The target is a hemerythrin-like domain-containing protein from Streptomyces: MSPEDEATAHLLVTAAFHDAAARADEQGDPSIGDFSRAVLRQFEEHQHLEGALYAVVMRYAQEHASPEDVAALRRWMGEVTGS

The starting design is an 82-residue minibinder: MSERSRRYREIQEELVVRYREVLDKIREYKRAKSSSERKRIMDEAIELVDEIIEFLIEAGVPEEFIESERRLRERLERIRRA

Folding the sequences together gives this model.
């Protein structure tokens, strides 16, 4: 796994969960900020996310990043999940 | 609460732009041919991450939401040194 792909994935996970926290805050759920922090801690510790959370990151990347960034994220996800 | 939500949405709109700038630099780094060009591009990427961290601090974002960016900065530093 290239260090560049790891950096791209790290950035996209960070961005996705800042975005998720902001959207949850708009919906009046104050606990989502705490959730976002917990997700990022799990990512930093284990270099992976709970399965459904990968979809959150991919959705963000498809909306806000380039096709090359999405491809890098897919490579990283395949490495960390063994698929 | 709704004023806080509106402000955080504005912060997020700015973050989308700033994250994209860093992503662009990582892609430039991958395409660069010389050691000096790669170093310059990574220096610029790290500067952009520092600007993001500074923006978040000034916007009053809790430190626990900024730690991931600090770790990203460390990751970019490791790439620069390699």

The site is almost entirely helical. The binder's first and third helices lie against a stretch of the target from Pro3 to Glu26, and also reach residues around Arg37 and from His64 to Asp69. All structures and binding changes here are computer predictions, not measurements.

We begin with three binder mutations: arginine 9 to methionine, arginine 27 to glutamate and glutamate 67 to arginine. Arg9 and Arg27 form salt bridges with the target's Glu26 and Asp69, respectively, while Glu67 sits near its like-charged Glu44. The combination is predicted to be tolerated, with no real gain, so the starting design stays. Both bridges go and Glu27 faces the target's acidic Glu68 and Asp69, but Arg67 removes the repulsion at Glu44. These effects may offset each other.

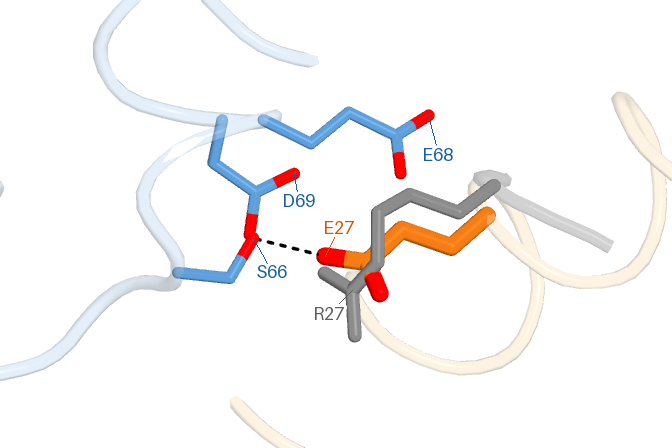
Arginine 27 to glutamate beside the target's Ser66, Glu68 and Asp69, with the old side chain gray, the new one orange and target residues blue. Here and below, any dashes link polar atoms that lie close in one sampled model; the text counts only contacts that most of the models share.

The next candidate changes leucine 23 to arginine. This leucine, on the binder's first helix, packs against the target's Thr8, Leu11, Leu12 and Asp69. The mutation is predicted to be severely damaging, and no reliable binding arrangement emerges. A long, charged side chain probably fits poorly against the two target leucines, even with an aspartate nearby.

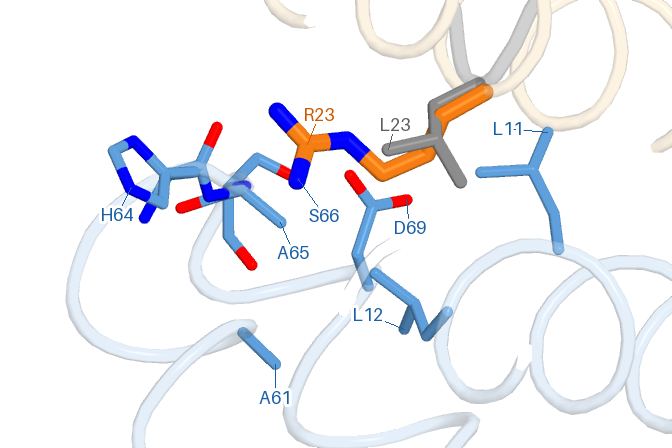
Leucine 23 to arginine, overlaid on the earlier pose, near the target's Leu11, Leu12, His64 and Asp69.

What about leucine 23 to glutamine, an uncharged residue in the same spot? This is predicted to be very damaging. Glutamine keeps only the contact with the target's Leu11, suggesting that a polar amide cannot replace leucine's hydrophobic packing.

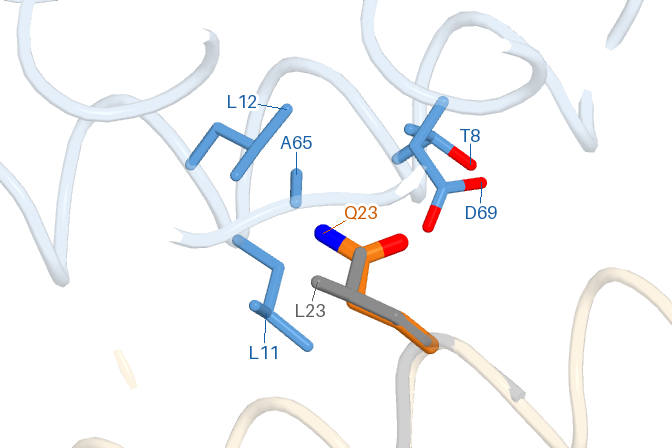
Leucine 23 to glutamine among the target's Thr8, Leu11, Leu12 and Asp69.

Now we combine glutamine 12 to glutamate, methionine 42 to isoleucine and arginine 75 to leucine. Gln12 rests on the target's His18, Asp19 and Ala22, and Met42, on the second helix, has no lasting target contact. The binder's Arg75 forms a salt bridge with the target's Glu6 and a hydrogen bond with its His10. The set is predicted to be strongly damaging. Leu75 still packs there but makes neither bond, and Glu12 brings negative charge to an already acidic region. Either could be responsible.

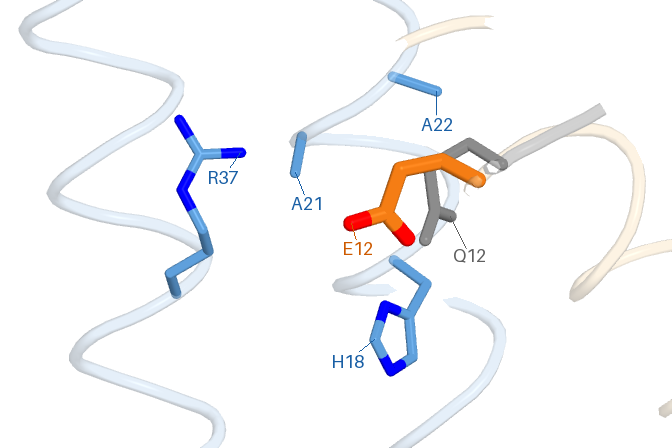
Glutamine 12 to glutamate, with the old binder overlaid on the new pose, beside the target's His18, Ala21, Ala22 and Arg37.

We return to the binder residue facing the target's Leu11 and Leu12, changing leucine 23 to aspartate. The result is predicted to be highly damaging, and the complex cannot be modelled with confidence. Burying a carboxylate is costly, and the target's Asp69 would probably repel it too.

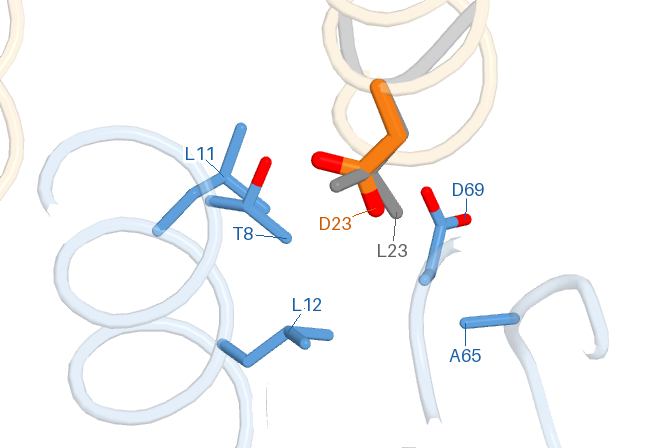
Leucine 23 to aspartate, overlaid on the earlier pose, among the target's Thr8, Leu11, Leu12 and Asp69.

Further along the first helix comes lysine 30 to leucine. The lysine packs on the target's Glu4 and pairs with its Asp5, though it also lies near the target's own Arg75. This candidate is predicted to be severely damaging, leaving the binder's placement uncertain. Leucine cannot make the salt bridge, which seems to matter more than relief from the nearby positive charge.

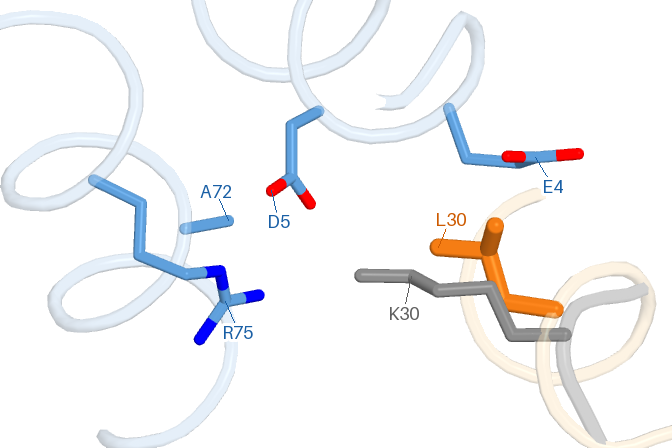
Lysine 30 to leucine, overlaid on the earlier pose, near the target's Glu4, Asp5, Ala72 and Arg75.

On the third helix, we try arginine 71 to tyrosine. The arginine only grazes the target's His10 and Glu44. The mutation is predicted to be tolerated, about level with the starting design, which we keep. The ring packs against both residues, but small contact gains and losses elsewhere may leave no net benefit.

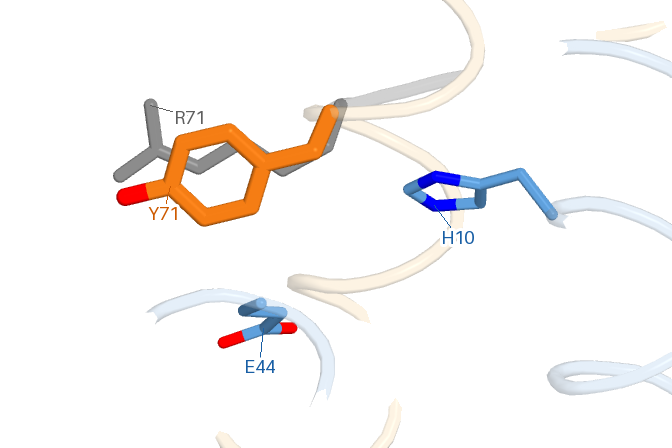
Arginine 71 to tyrosine beside the target's His10 and Glu44.

Next is isoleucine 79 to alanine, near the end of that helix, where the isoleucine touches the target's Pro3. The change is predicted to be very damaging, with no dependable model of the complex. That lone contact hardly explains so large an effect; the isoleucine may also support the binder's own fold.

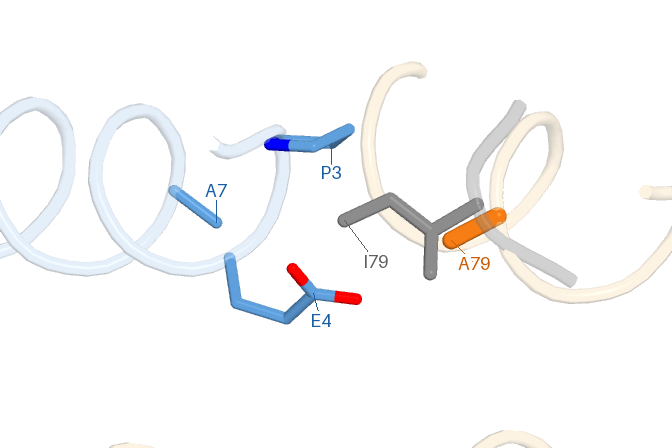
Isoleucine 79 to alanine, overlaid on the earlier pose, near the target's Pro3, Glu4 and Ala7.

The following candidate carries tyrosine 8 to tryptophan, lysine 30 to arginine and glutamate 69 to glutamine. Tyr8 covers the target's Ala21 and Ala22, Lys30 pairs with its Asp5, and Glu69 packs on its Thr14 and hydrogen-bonds to its His18. Together these are predicted to be strongly damaging. Arg30 keeps the salt bridge and adds a hydrogen bond to the backbone of the target's Glu4. However, Trp8 leaves the alanines for Asp25, and Gln69 loses the bond to His18, making those two mutations the likelier causes.

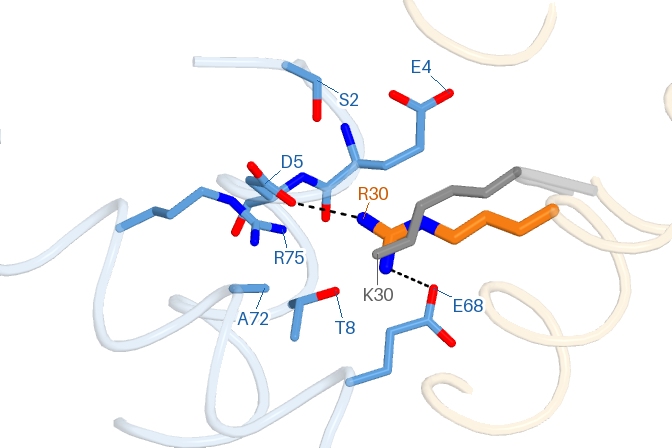
Lysine 30 to arginine, with the target's Glu4, Asp5, Thr8 and Arg75 among the residues drawn.

Another grouping is arginine 9 to alanine, glutamate 13 to arginine and lysine 30 to arginine. Arg9 pairs with the target's Glu26, Glu13 makes no persistent contact, and Lys30 sits at the target's Glu4 and Asp5. This combination is predicted to be clearly advantageous, and it becomes the best design so far. Ala9 rests on the target's Ala22, while Arg13 takes over the Glu26 bridge and adds one to Asp19. Arg30 holds Asp5 and hydrogen-bonds to Thr8 and the Glu4 backbone. Better-placed positive charge plausibly helps, though no mutation can be credited alone.

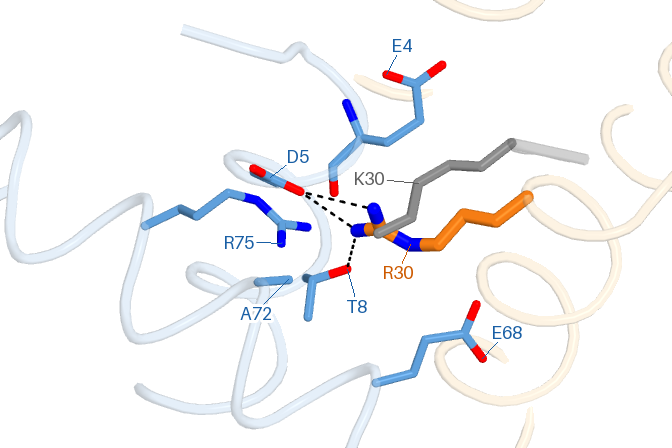
Lysine 30 to arginine among the target's Glu4, Asp5, Thr8, Glu68, Ala72 and Arg75.

With those three mutations in place, we test leucine 23 to alanine. Here the leucine contacts the target's Thr8, Leu11 and Leu12. Shortening it is predicted to be highly damaging. Alanine scarcely reaches the target's Leu11 and Asp69, so being nonpolar appears insufficient without the bulk to fill the space.

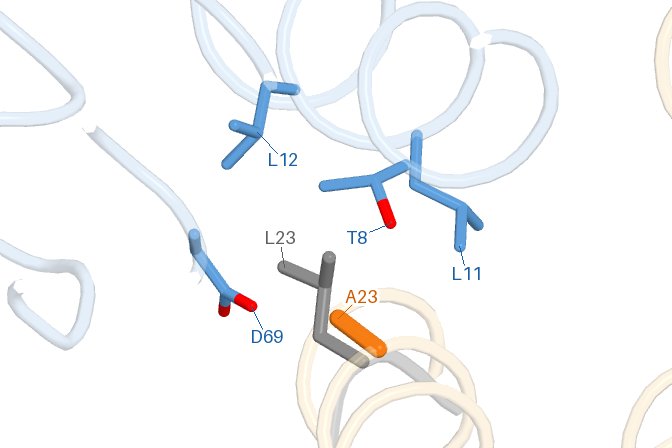
Leucine 23 to alanine facing the target's Thr8, Leu11, Leu12 and Asp69.

Then comes glutamine 12 to histidine. In the best design so far, this glutamine packs on the target's His18 and hydrogen-bonds to both His18 and Asp25. The mutation is predicted to be clearly advantageous, and we carry it forward. Histidine hydrogen-bonds to the target's His18 and Arg37, and packs against both as well as Ala21 and Ala22. The binder's Tyr19 also gains a hydrogen bond to His18. A flat ring with polar nitrogens seems well suited to this partly polar, partly hydrophobic patch.

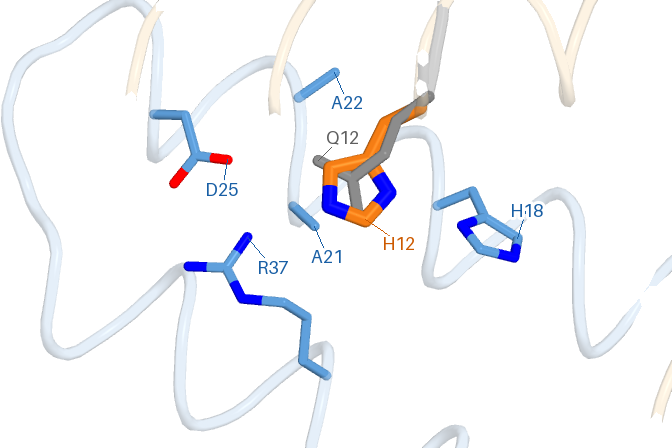
Glutamine 12 to histidine among the target's His18, Ala21, Ala22, Asp25 and Arg37.

From there, we make arginine 13 to leucine, tyrosine 19 to alanine and tyrosine 29 to arginine. Arg13 pairs with the target's Glu26, Tyr19 spans its Leu11, Thr14, Ala15 and His18, and Tyr29 lies on its Glu4. The trio is predicted to be severely damaging, and yields no trustworthy docking. Removing the central Tyr19 ring is a plausible cause, but so is losing the salt bridge, and we cannot separate the three mutations.

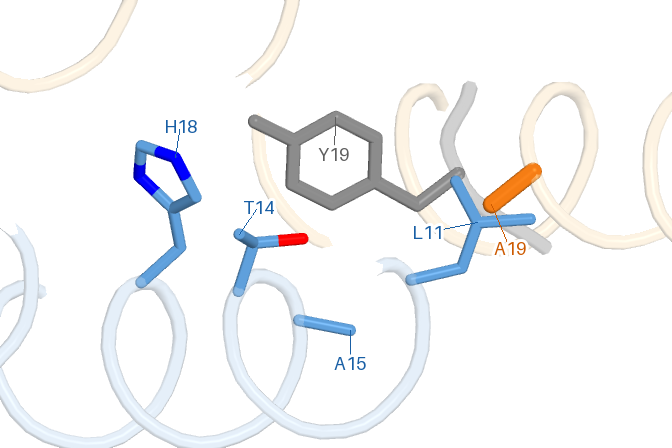
Tyrosine 19 to alanine near the target's Leu11, Thr14, Ala15 and His18.

Consider valine 16 to threonine, where the valine packs against the target's His18 and Asp19. Although the shapes are similar, the swap is predicted to be very damaging. Threonine makes no stable target contact, and the binder's neighboring His12 loses its hydrogen bonds to the target's His18 and Arg37. Replacing a methyl group with a hydroxyl apparently unsettles the whole patch.

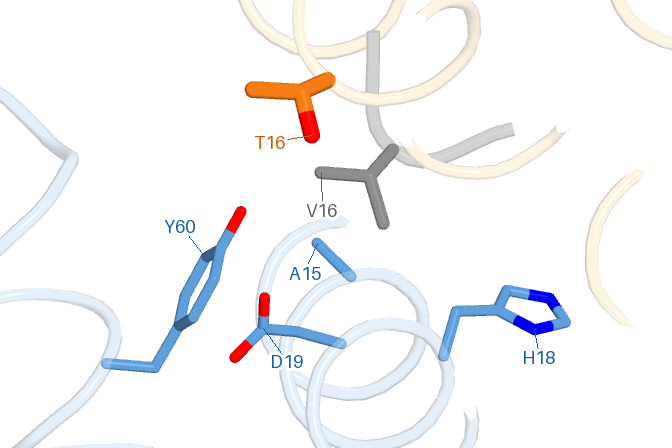
Valine 16 to threonine near the target's Ala15, His18, Asp19 and Tyr60.

On the third helix, we change phenylalanine 65 to tyrosine, at a position resting on the target's Arg41. This is predicted to be tolerated, making little difference, and is not kept. Tyrosine packs on the same arginine, and its hydroxyl seems to add nothing.

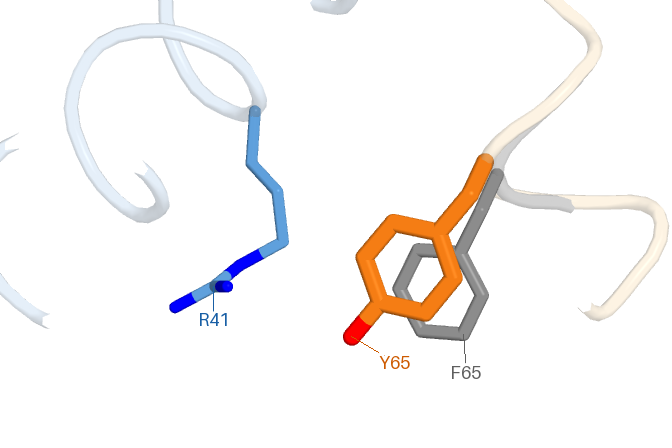
Phenylalanine 65 to tyrosine against the target's Arg41.

We now revisit arginine 71 to tyrosine. In the best design so far, this arginine packs on the target's His10 and Gln47, and holds its Glu44 through a salt bridge and a backbone hydrogen bond. Here the mutation is predicted to be plainly damaging. Tyrosine retains the packing but loses both bonds to Glu44. The same mutation was neutral earlier, probably because the arginine then had little to lose.

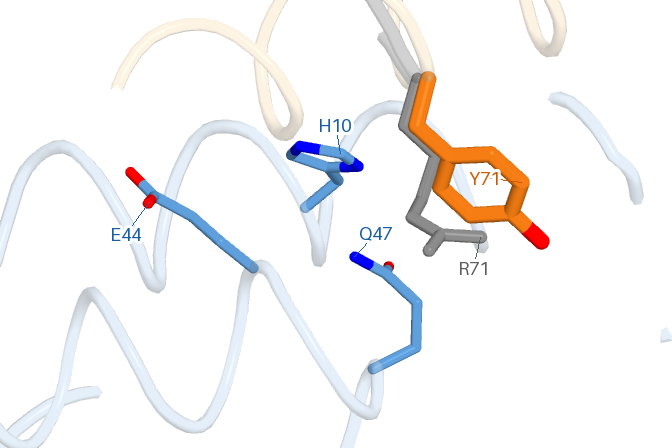
Arginine 71 to tyrosine beside the target's His10, Glu44 and Gln47.

Another candidate joins arginine 27 to phenylalanine, tyrosine 29 to asparagine and arginine 31 to methionine. Arg27 bonds to the target's Ser66 and Asp69, Tyr29 packs on its Glu4, and Arg31 pairs with its Glu68. These mutations are predicted to be strongly damaging. Phe27 merely packs on Glu68, Asn29 just brushes Glu4, and Met31 has no lasting contact. Stripping both salt bridges from this acidic edge probably contributes, as may the lost tyrosine packing.

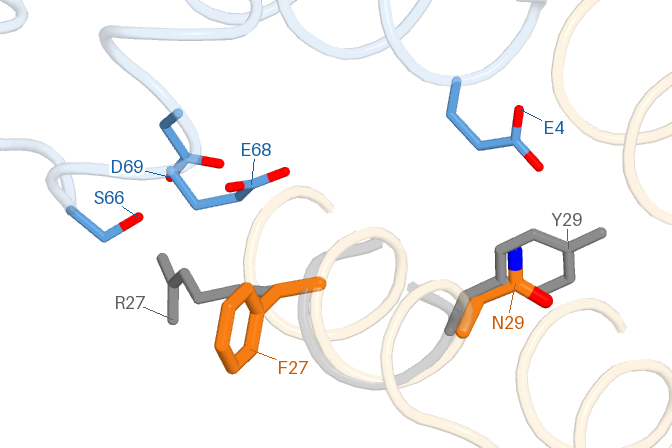
Arginine 27 to phenylalanine and tyrosine 29 to asparagine near the target's Glu4, Ser66, Glu68 and Asp69.

The best design overall carries arginine 9 to alanine, glutamine 12 to histidine, glutamate 13 to arginine and lysine 30 to arginine. It is predicted to bind far better than the start, with a confidently modelled interface.

Its sequence is: MSERSRRYAEIHRELVVRYREVLDKIREYRRAKSSSERKRIMDEAIELVDEIIEFLIEAGVPEEFIESERRLRERLERIRRA

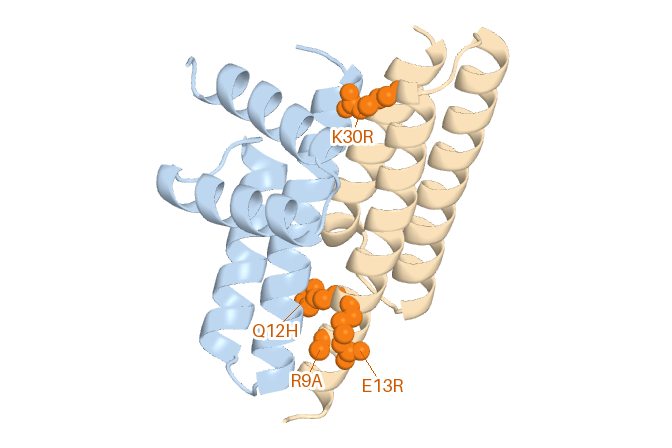
The final complex, with the target pale blue, the binder pale orange and the side chains that differ from the start as orange spheres.

So what does this target want? The predictions favor a well-filled hydrophobic center, with binder Leu23 against the target's Leu11 and Leu12, Val16 beside its His18, and Ile79 over its Pro3. At binder position 12 they favor histidine, linking the target's His18 and Arg37. Tyr19 also looks worth keeping, though it was never mutated alone.

Around that center, the predictions favor positive side chains that reach the target's acids: binder position 30 at Asp5, 71 at Glu44 and, on evidence from grouped mutations, 13 at Glu26. The binder's arginines at 27, 31 and 75 fit this pattern, although Arg27 was replaced without net cost in one combination. Position 65 accepts phenylalanine or tyrosine. The predictions argue against polar or charged residues at 23, a hydroxyl at 16, shrinking 23 or 79 to alanine, and trading the salt bridges at 30 or 71 for packing alone.